# Learning from Substitutions: A Minibinder Against a TlpA Family Protein Disulfide Reductase

The target is a TlpA family protein disulfide reductase from Gammaproteobacteria, and the binder is a minibinder of 89 residues.

Target sequence: MKLLILIVFMAFWLTGCTQPGDELPGAGQWRVINYWAIWCAPCREEIPELNALDDRTELMVFAVNYDGQNGEALQAQAAEMGITFTLLEQDPGATLGVERPRVLPTTLLVNPQGAVTDTLVGPQTLESLLTVWRGRSER

Starting binder sequence: SKEVEEFFKKLAEELVEKIKNGESPEEVAKKGFKELLEYAKSKGADPLDYHAMFPEALASYLKENPEEKEVVYKIPELFNNLALELINQ

Predicted structure:
């Protein structure tokens, strides 16, 4: 009787305790979130700069598809755009407390604690992103 | 709302059909963007918020009409350029 009650308590805790984690990857690091779409010409122009940022720095760079593409379609569009940084399957905007961007491209800078420190509208360069990041991270 | 979703769907269909029928994509997009902004104003909404919602209607249209992607993708590209111009006023 008592042993069966204990087993039921253990099973109840295991089945009811966890919420699926959908936190933005890279907690504890600076992150760059880039909103893009296959139809966005200025997104295409800036993507090599974001690839370089991801390759050459400790910033984690993430791509968010504005049209909500996922799976194989997302992979195919990202490849066509030349994106080499990490693709997110879900828009992290709700978790970050930000609204859907009104225009593309839009790039967010996110601090190690998960707060958006900057929202950059329009195409960025490696140097413009480094300038904003260095200004935030040195303070 | 369903009313706004129906407006977006009808606008998407209209713009795609006009381009398919040989109208200039640039002129179709200018008129369509103006119609979108006027609709948003008639609802007391921020026009840029409605613009931000419209690409999802085009994506839904493309799901059902994948062979039309060249035509469909011209619309959100041109709309995004017009929205950037509006922001920079």
């Amino acid at each position: 009787m008592k042993l069966l009650i204990l087993i039921v308590f253990m099973a109840f805790w295991l089945t009811g305790c966890t919420q699926p984690g959908d936190e933005l990857p890279g907690a504890g690091q600076w992150r760059v979130i880039n909103y893009w779409a296959i139809w966005c010409a200025p997104c295409r122009e800036e993507i090599p700069e974001l690839n370089a940022l991801d390759d050459r720095t400790e910033l984690m760079v993430f791509a968010v598809n504005y049209d909500g593409q996922n799976g194989e379609a997302l992979q195919a569009q990202a490849a066509e755009m030349g994106i080499t940084f990490t693709l997110l399957e879900q828009d992290p905007g709700a978790t970050l407390g930000v609204e859907r961007p009104r225009v593309l491209p839009t790039t967010l800078l996110v601090n190690p604690q998960g707060a958006v420190t900057d929202t950059l509208v329009g195409p960025q360069t490696l140097e413009s992103l480094l300038t904003v990041w260095r200004g935030r991270s040195e303070r | 709302s369903k009313e706004v979703e129906e407006f977006f769907k009808k606008l998407a269909e209209e713009l795609v059909e006009k381009i398919k029928n040989g109208e200039s994509p640039e002129e179709v997009a200018k008129k369509g963007f103006k119609e979108l902004l006027e609709y948003a104003k008639s609802k007391g909404a921020d026009p840029l918020d409605y613009h931000a919602m419209f690409p999802e209607a085009l994506a839904s249209y493309l799901k059902e009409n994948p062979e039309e992607k060249e035509v469909v993708y011209k619309i959100p590209e041109l709309f995004n350029n017009l929205a950037l111009e509006l922001i920079n006023q």

Every structure and every outcome below was computed, and none has been tested by experiment.

## p.Asp49Asn

The p.Asp49Asn variant of this binder was predicted to be a weaker binder than the starting sequence, which served as the first working design. Asp49 sat on the binder's third helix, where its negative charge formed a salt bridge with target Arg102, although target Glu99, also negative, lay close by. Asn49 made only slight contact with Arg102. Asparagine is similar in size but has no charge, so the loss of the salt bridge probably outweighed any relief from Glu99. Binder Tyr73 also lost its contacts with target Ile38 and Trp39, while Ala83 gained one with Val103. The starting sequence was kept.

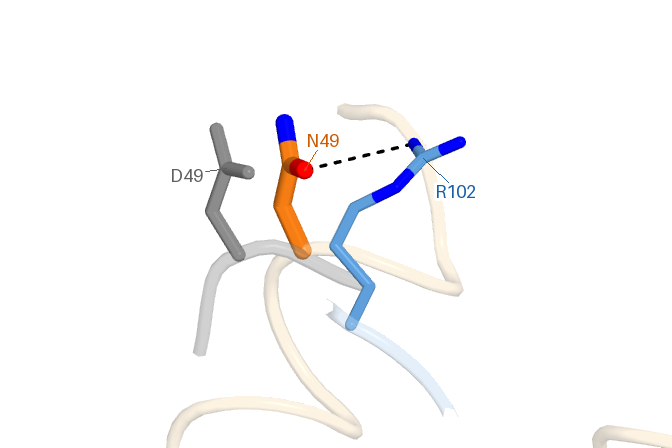
Close-up of p.Asp49Asn with target Arg102; the old side chain is gray, the new one orange and the target blue. Here and below, any dashes link polar atoms that lie close in one sampled model; some don't hold up in repeat predictions, and the text doesn't count them.

## p.Leu48His

The predicted effect of p.Leu48His on target engagement was a reduction relative to the working design. Leu48, beside Asp49 on the third helix, rested against target Arg102, and His48 still did. The contact survived but its character changed. Leucine is purely hydrophobic, whereas histidine is polar and can carry a positive charge, which may suit a spot next to an arginine less well. The working design was unchanged.

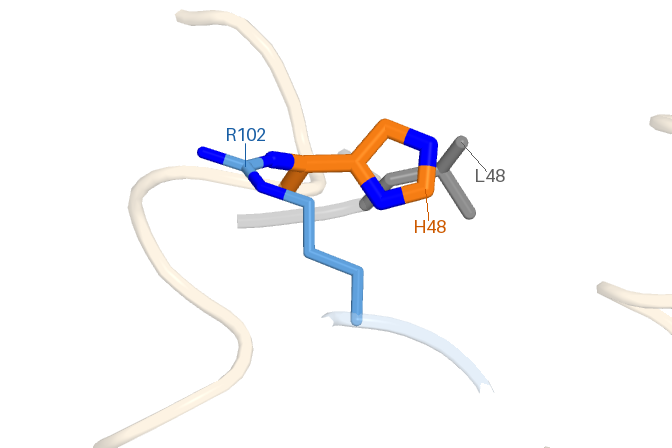
Close-up of p.Leu48His with target Arg102.

## p.Asn80Ser

The thing to know about p.Asn80Ser is that it was predicted to weaken the interaction with the target, and by a large margin. Asn80 lay on the fourth helix, in contact with target Trp39 and Leu104, and its side chain hydrogen-bonded to the backbone of Leu104. With Ser80, the model did not settle on a reliable placement, so the new contacts cannot be read. Serine is polar too, but shorter, and it may not have reached what asparagine reached. Asn80 stayed.

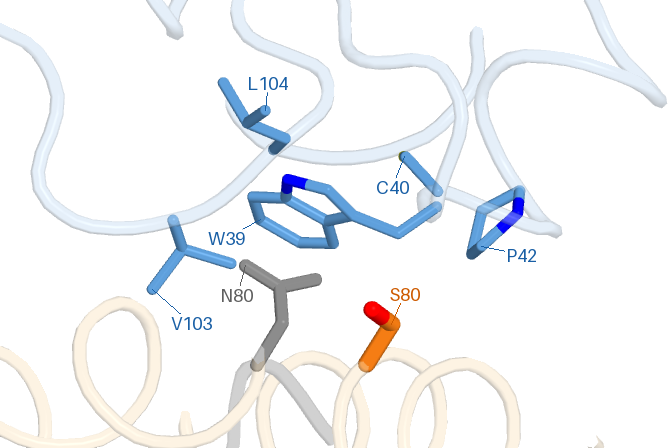
Close-up of p.Asn80Ser with target Trp39, Cys40, Pro42, Val103 and Leu104.

## p.Asn80Thr

The p.Asn80Thr variant was predicted to be a weaker binder than the working design, though the drop was smaller than with serine. Thr80 touched target Pro42 instead of Trp39 and Leu104, and the hydrogen bond to the Leu104 backbone was gone. Ala83 picked up a contact with Val103, which evidently did not make up the difference. Threonine can form hydrogen bonds, but it lacks asparagine's longer amide side chain, a likely reason for the lost bond. Asn80 was retained again.

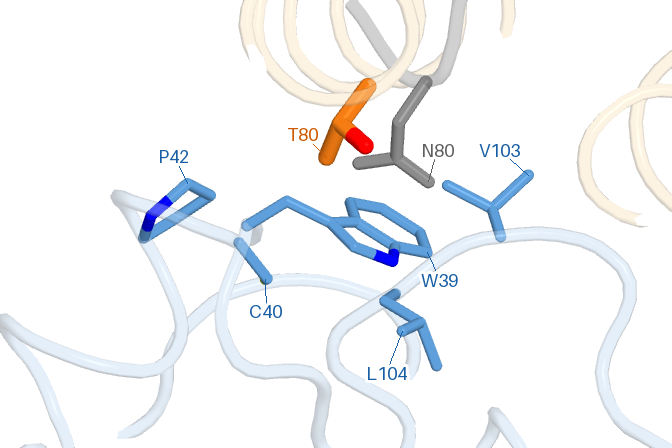
Close-up of p.Asn80Thr with target Trp39, Cys40, Pro42, Val103 and Leu104.

## p.Glu77Asn

The predicted effect of p.Glu77Asn on target engagement was an improvement over the working design. Glu77, on the fourth helix, had lain against target Trp39. Asn77 kept that contact, and its side chain added a hydrogen bond to the backbone of target Ala41. Binder Ile87 also gained a contact with Val121. The likely benefit is that a neutral, shorter polar side chain could stay beside the tryptophan and still satisfy a backbone polar group. This substitution was carried forward, so the working design now had Asn77.

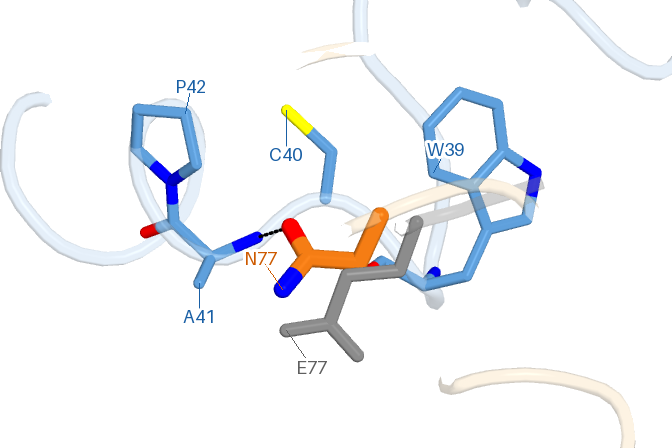
Close-up of p.Glu77Asn with target Trp39, Cys40, Ala41 and Pro42.

## p.Phe79Val

The thing to know about p.Phe79Val is that it was predicted to weaken the interaction with the target greatly, even though position 79 had no steady contact with the target before or after. The changes appeared elsewhere. Ala52 lost its backbone hydrogen bond to Arg100 and its contact with Arg102, and Ile87 lost Val121, while Pro55 gained Trp39 and Asn77 gained a contact with Ala41. Phe79 may help the binder hold its own shape, in which case the smaller valine would leave a gap. The working design kept Phe79.

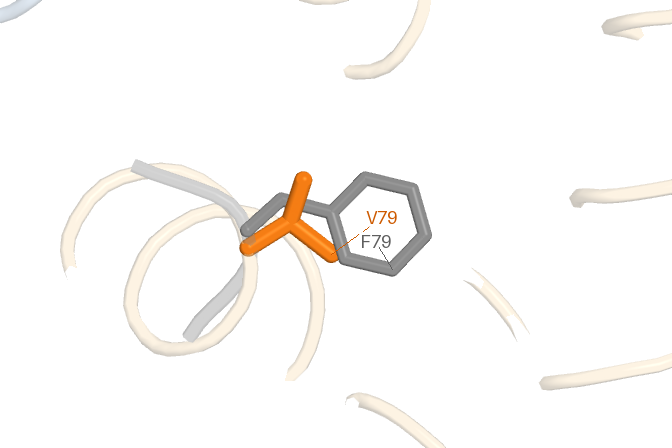
Close-up of p.Phe79Val, where no target residue is close enough to be drawn.

## p.Asn80Phe

The p.Asn80Phe variant was predicted to be a much weaker binder than the working design. Here Asn80 still bridged target Trp39 and Leu104 and held its hydrogen bond to the Leu104 backbone. Phe80 gave no dependable placement, so its contacts cannot be compared. An aromatic ring might seem a natural partner for Trp39, but phenylalanine is much bulkier than asparagine and has no side-chain group to replace the hydrogen bond. The substitution was dropped.

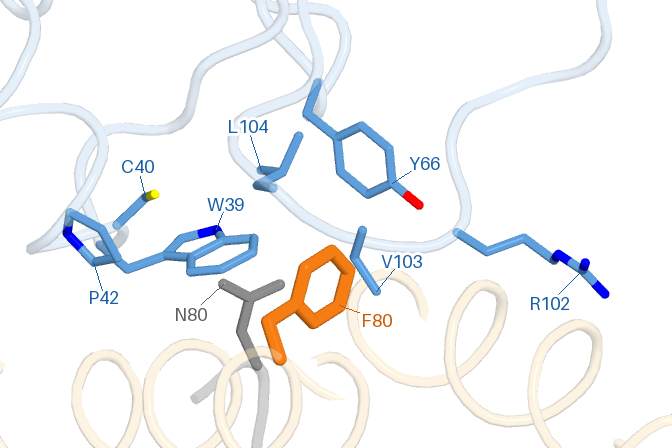
Close-up of p.Asn80Phe with target Trp39, Cys40, Pro42, Tyr66, Arg102, Val103 and Leu104.

## p.Ala83Asn

The predicted effect of p.Ala83Asn on target engagement was a large reduction relative to the working design. Ala83, further along the fourth helix, made only light contact with target Val103. Asn83 left the model without a trustworthy arrangement of the two chains. Asparagine is both larger and more polar than alanine, and either property could be unwelcome beside a valine; the prediction does not separate them. Ala83 remained in place.

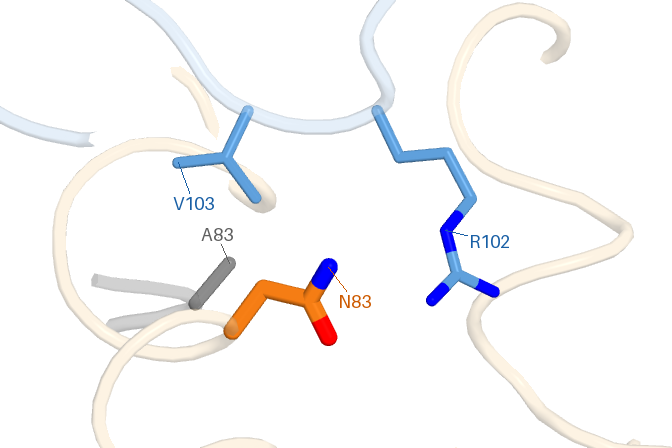
Close-up of p.Ala83Asn with target Arg102 and Val103, the variant laid onto the earlier design's pose.

## p.Leu84Met

The thing to know about p.Leu84Met is that it was predicted to leave the interaction with the target about as it was. Leu84 rested against target Val103. Met84 spread itself more thinly, with slight contacts to Val103, Leu104 and Gly122, and Ile87 no longer reached Val121. Leucine and methionine are both hydrophobic and similar in size, which probably explains the small effect. With no predicted gain, the working design kept Leu84.

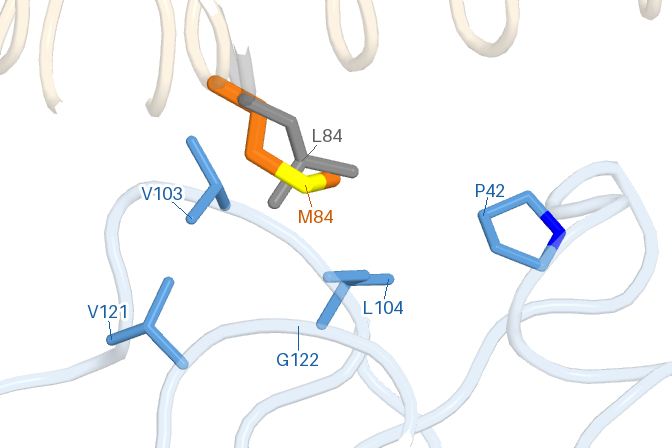
Close-up of p.Leu84Met with target Pro42, Val103, Leu104, Val121 and Gly122.

## p.Lys30Glu

The p.Lys30Glu variant was predicted to be about equal to the working design in binding. Position 30, on the second helix, had no steady target contact with either side chain. Reversing a charge is a drastic chemical change, but at this distance from the interface it probably had little to act on. The contact between Ile87 and target Val121 disappeared once more without a clear change in outcome, which suggests that it mattered little. Lys30 was kept.

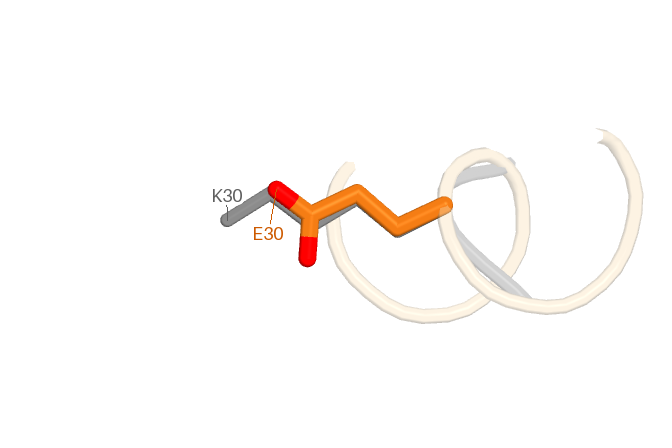
Close-up of p.Lys30Glu, where no target residue is close enough to be drawn.

## p.Ala52Glu

The predicted effect of p.Ala52Glu on target engagement was a large reduction relative to the working design. Ala52, on the third helix, had touched target Arg102 while its backbone hydrogen-bonded to Arg100. Glu52 formed a new salt bridge with Arg100, which on paper looks like a gain. However, the contact with Arg102 went, as did the hydrogen bond from the His51 side chain to the Arg102 backbone and the contact between Ile87 and Val121. The bulkier glutamate probably disturbed a close fit that the small alanine had allowed. Ala52 stayed in the working design.

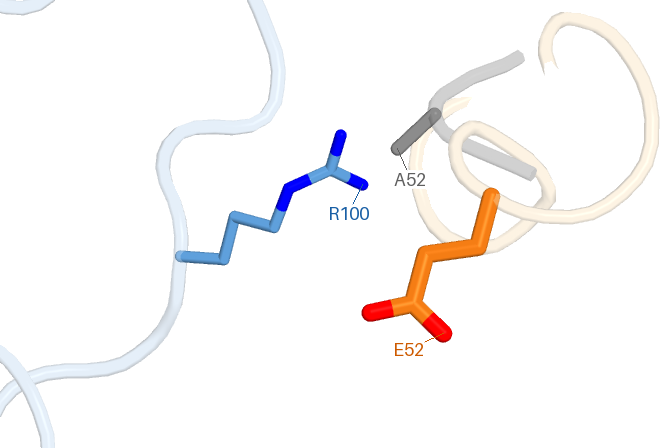
Close-up of p.Ala52Glu with target Arg100, the old binder laid onto the new pose.

## p.Asn77Met

The thing to know about p.Asn77Met is that it was predicted to weaken the interaction with the target. Met77 still lay against Trp39, but the hydrogen bond to the Ala41 backbone was lost, as expected for a side chain that is not suited to making one. Binder Tyr73 gained a hydrogen bond to target Gln77, and Ile87 lost Val121. Hydrophobic contact with the tryptophan was apparently not enough here. Asn77 was retained.

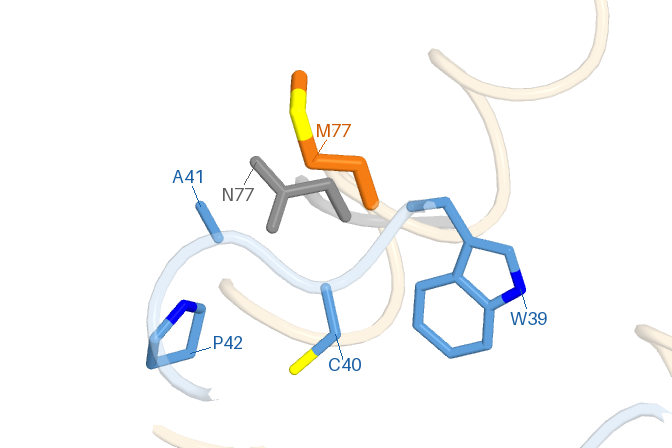
Close-up of p.Asn77Met with target Trp39, Cys40, Ala41 and Pro42.

## p.Asn80Met

The p.Asn80Met variant was predicted to be a much weaker binder than the working design. Unlike phenylalanine, methionine gave contacts that could be read: Met80 touched target Trp39, Tyr66 and Val103. It did not keep the hydrogen bond to the Leu104 backbone. Elsewhere, Pro55 gained Trp39, while Ala52 lost Arg102 and Ile87 lost Val121. Again, the loss of a polar side chain seems the likeliest cause, since hydrophobic contact was plentiful. Asn80 was kept.

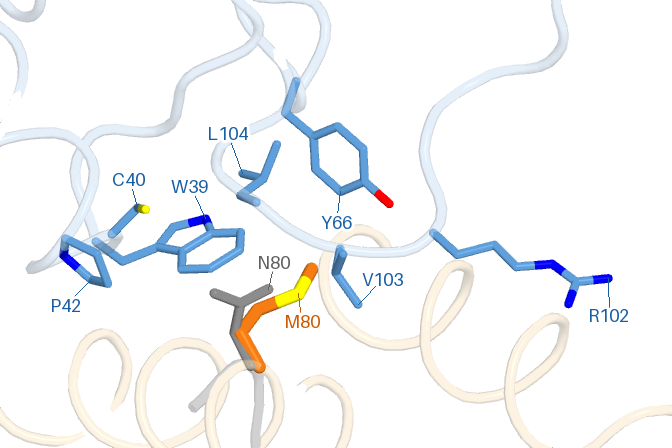
Close-up of p.Asn80Met with target Trp39, Cys40, Pro42, Tyr66, Arg102, Val103 and Leu104.

## p.Pro76Arg

The predicted effect of p.Pro76Arg on target engagement was an improvement over the working design. Pro76, on the fourth helix, had rested against Trp39. Arg76 kept that contact and added a salt bridge with target Asp67, a pairing of opposite charges that plausibly accounts for the gain. Leu84 also gained Pro42, whereas Ala52 lost its backbone hydrogen bond to Arg100 and Ile87 lost Val121. The substitution was carried forward, and the working design now had Asn77 and Arg76.

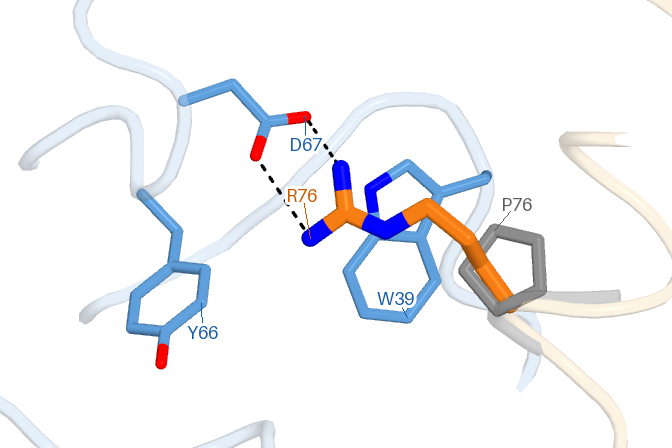
Close-up of p.Pro76Arg with target Trp39, Tyr66 and Asp67.

## p.Asn21Ala

The thing to know about p.Asn21Ala is that it was predicted to leave the interaction with the target essentially alone. Position 21, on the first helix, had no steady target contact with either residue, and no contact changed elsewhere. Removing a polar side chain away from the interface probably gave the target nothing to respond to. Asn21 was kept.

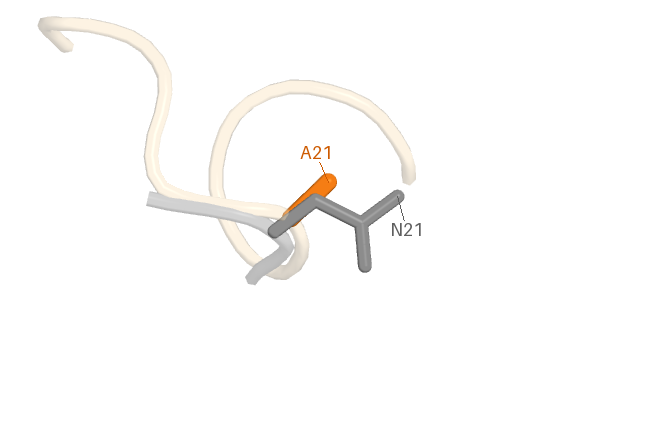
Close-up of p.Asn21Ala, where no target residue is close enough to be drawn.

## p.Asn81Leu

The p.Asn81Leu variant was predicted to be no different, to any clear degree, from the working design in binding. Asn81, on the fourth helix, had only brushed target Pro42. The hydrophobic Leu81 made firmer contact with it, but Leu84 lost its own contact with the same proline. One contact seems to have replaced another, which would fit the flat outcome. Asn81 stayed.

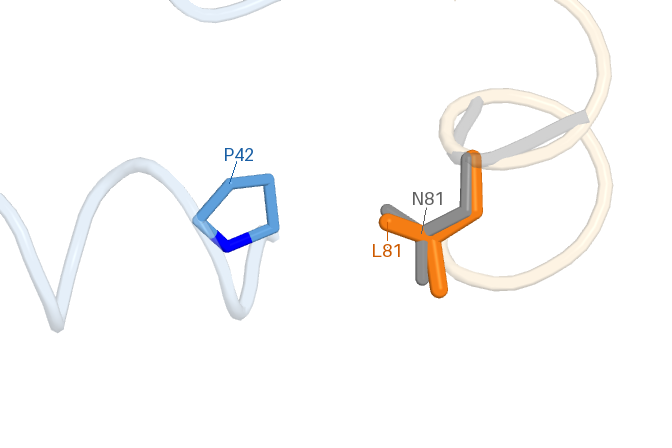
Close-up of p.Asn81Leu with target Pro42.

## p.Pro55Gln

The predicted effect of p.Pro55Gln on target engagement was an improvement over the working design. Pro55, on the third helix, had no steady target contact by this stage, and Gln55 made only a slight one with Trp39. The more telling change was next door, where binder Glu56 formed a salt bridge with target Arg100. That attraction between opposite charges may explain the gain better than glutamine itself does. The substitution was carried forward.

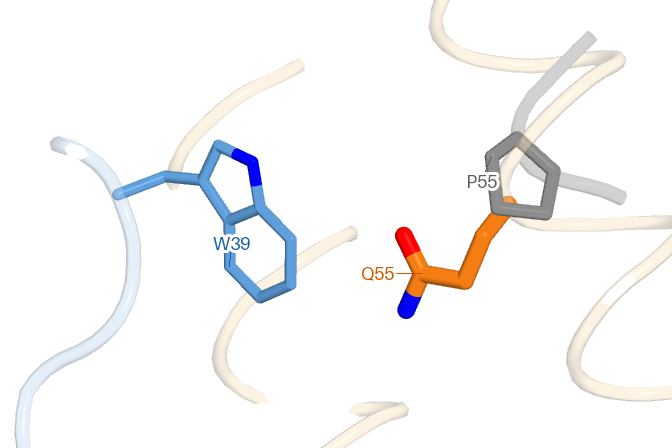
Close-up of p.Pro55Gln with target Trp39.

## The final design

The best design overall was therefore the last working design, which carried p.Pro55Gln + p.Pro76Arg + p.Glu77Asn. It was predicted to bind far more strongly than the starting sequence.

Final binder sequence: SKEVEEFFKKLAEELVEKIKNGESPEEVAKKGFKELLEYAKSKGADPLDYHAMFQEALASYLKENPEEKEVVYKIRNLFNNLALELINQ

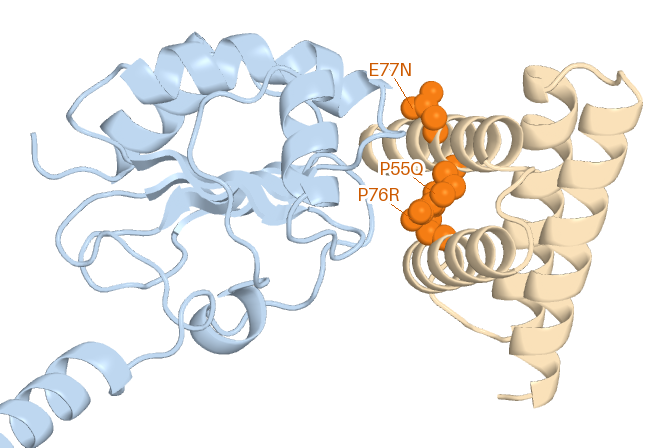
The whole final complex, with the target pale blue, the binder pale orange and the side chains that differ from the start shown as orange spheres.

## What this target wants from a binder

The predictions favor a binder that meets two features of the target: the surface around Trp39 and Ala41, and the arginines at 100 and 102. Trp39 and Ala41 belong to the Trp-Cys-Ala-Pro-Cys motif, the redox-active site typical of this family.

On the fourth helix, polar side chains that also lie against Trp39 did best. Position 80 wanted asparagine: serine, threonine, phenylalanine and methionine were all predicted to be worse. Position 77 also favored asparagine, over both glutamate and methionine, and its hydrogen bond to the Ala41 backbone is the likeliest reason. At position 76, arginine could reach Asp67 and was predicted to beat proline.

On the third helix, the arginines favored negative charge, but only in the right place. Asp49 was better than asparagine, and Glu56 may have helped once it paired with Arg100. Glutamate at position 52 also paired with Arg100, yet was predicted to be much worse, so small alanine is the safer choice there. Leucine was preferred to histidine at position 48.

Near Val103, position 83 favored alanine over asparagine, while position 84 accepted leucine or methionine. The contact between Ile87 and Val121 came and went without tracking the outcome, so it is a poor guide. Phe79 deserves protection although it does not touch the target. Asp46, His51 and Tyr73 also make contacts in the final model, but they were never substituted, so their importance remains untested.

The main things to avoid are giving up a hydrogen bond for more hydrophobic contact beside Trp39, placing bulk at position 52, and judging a substitution by a single new salt bridge.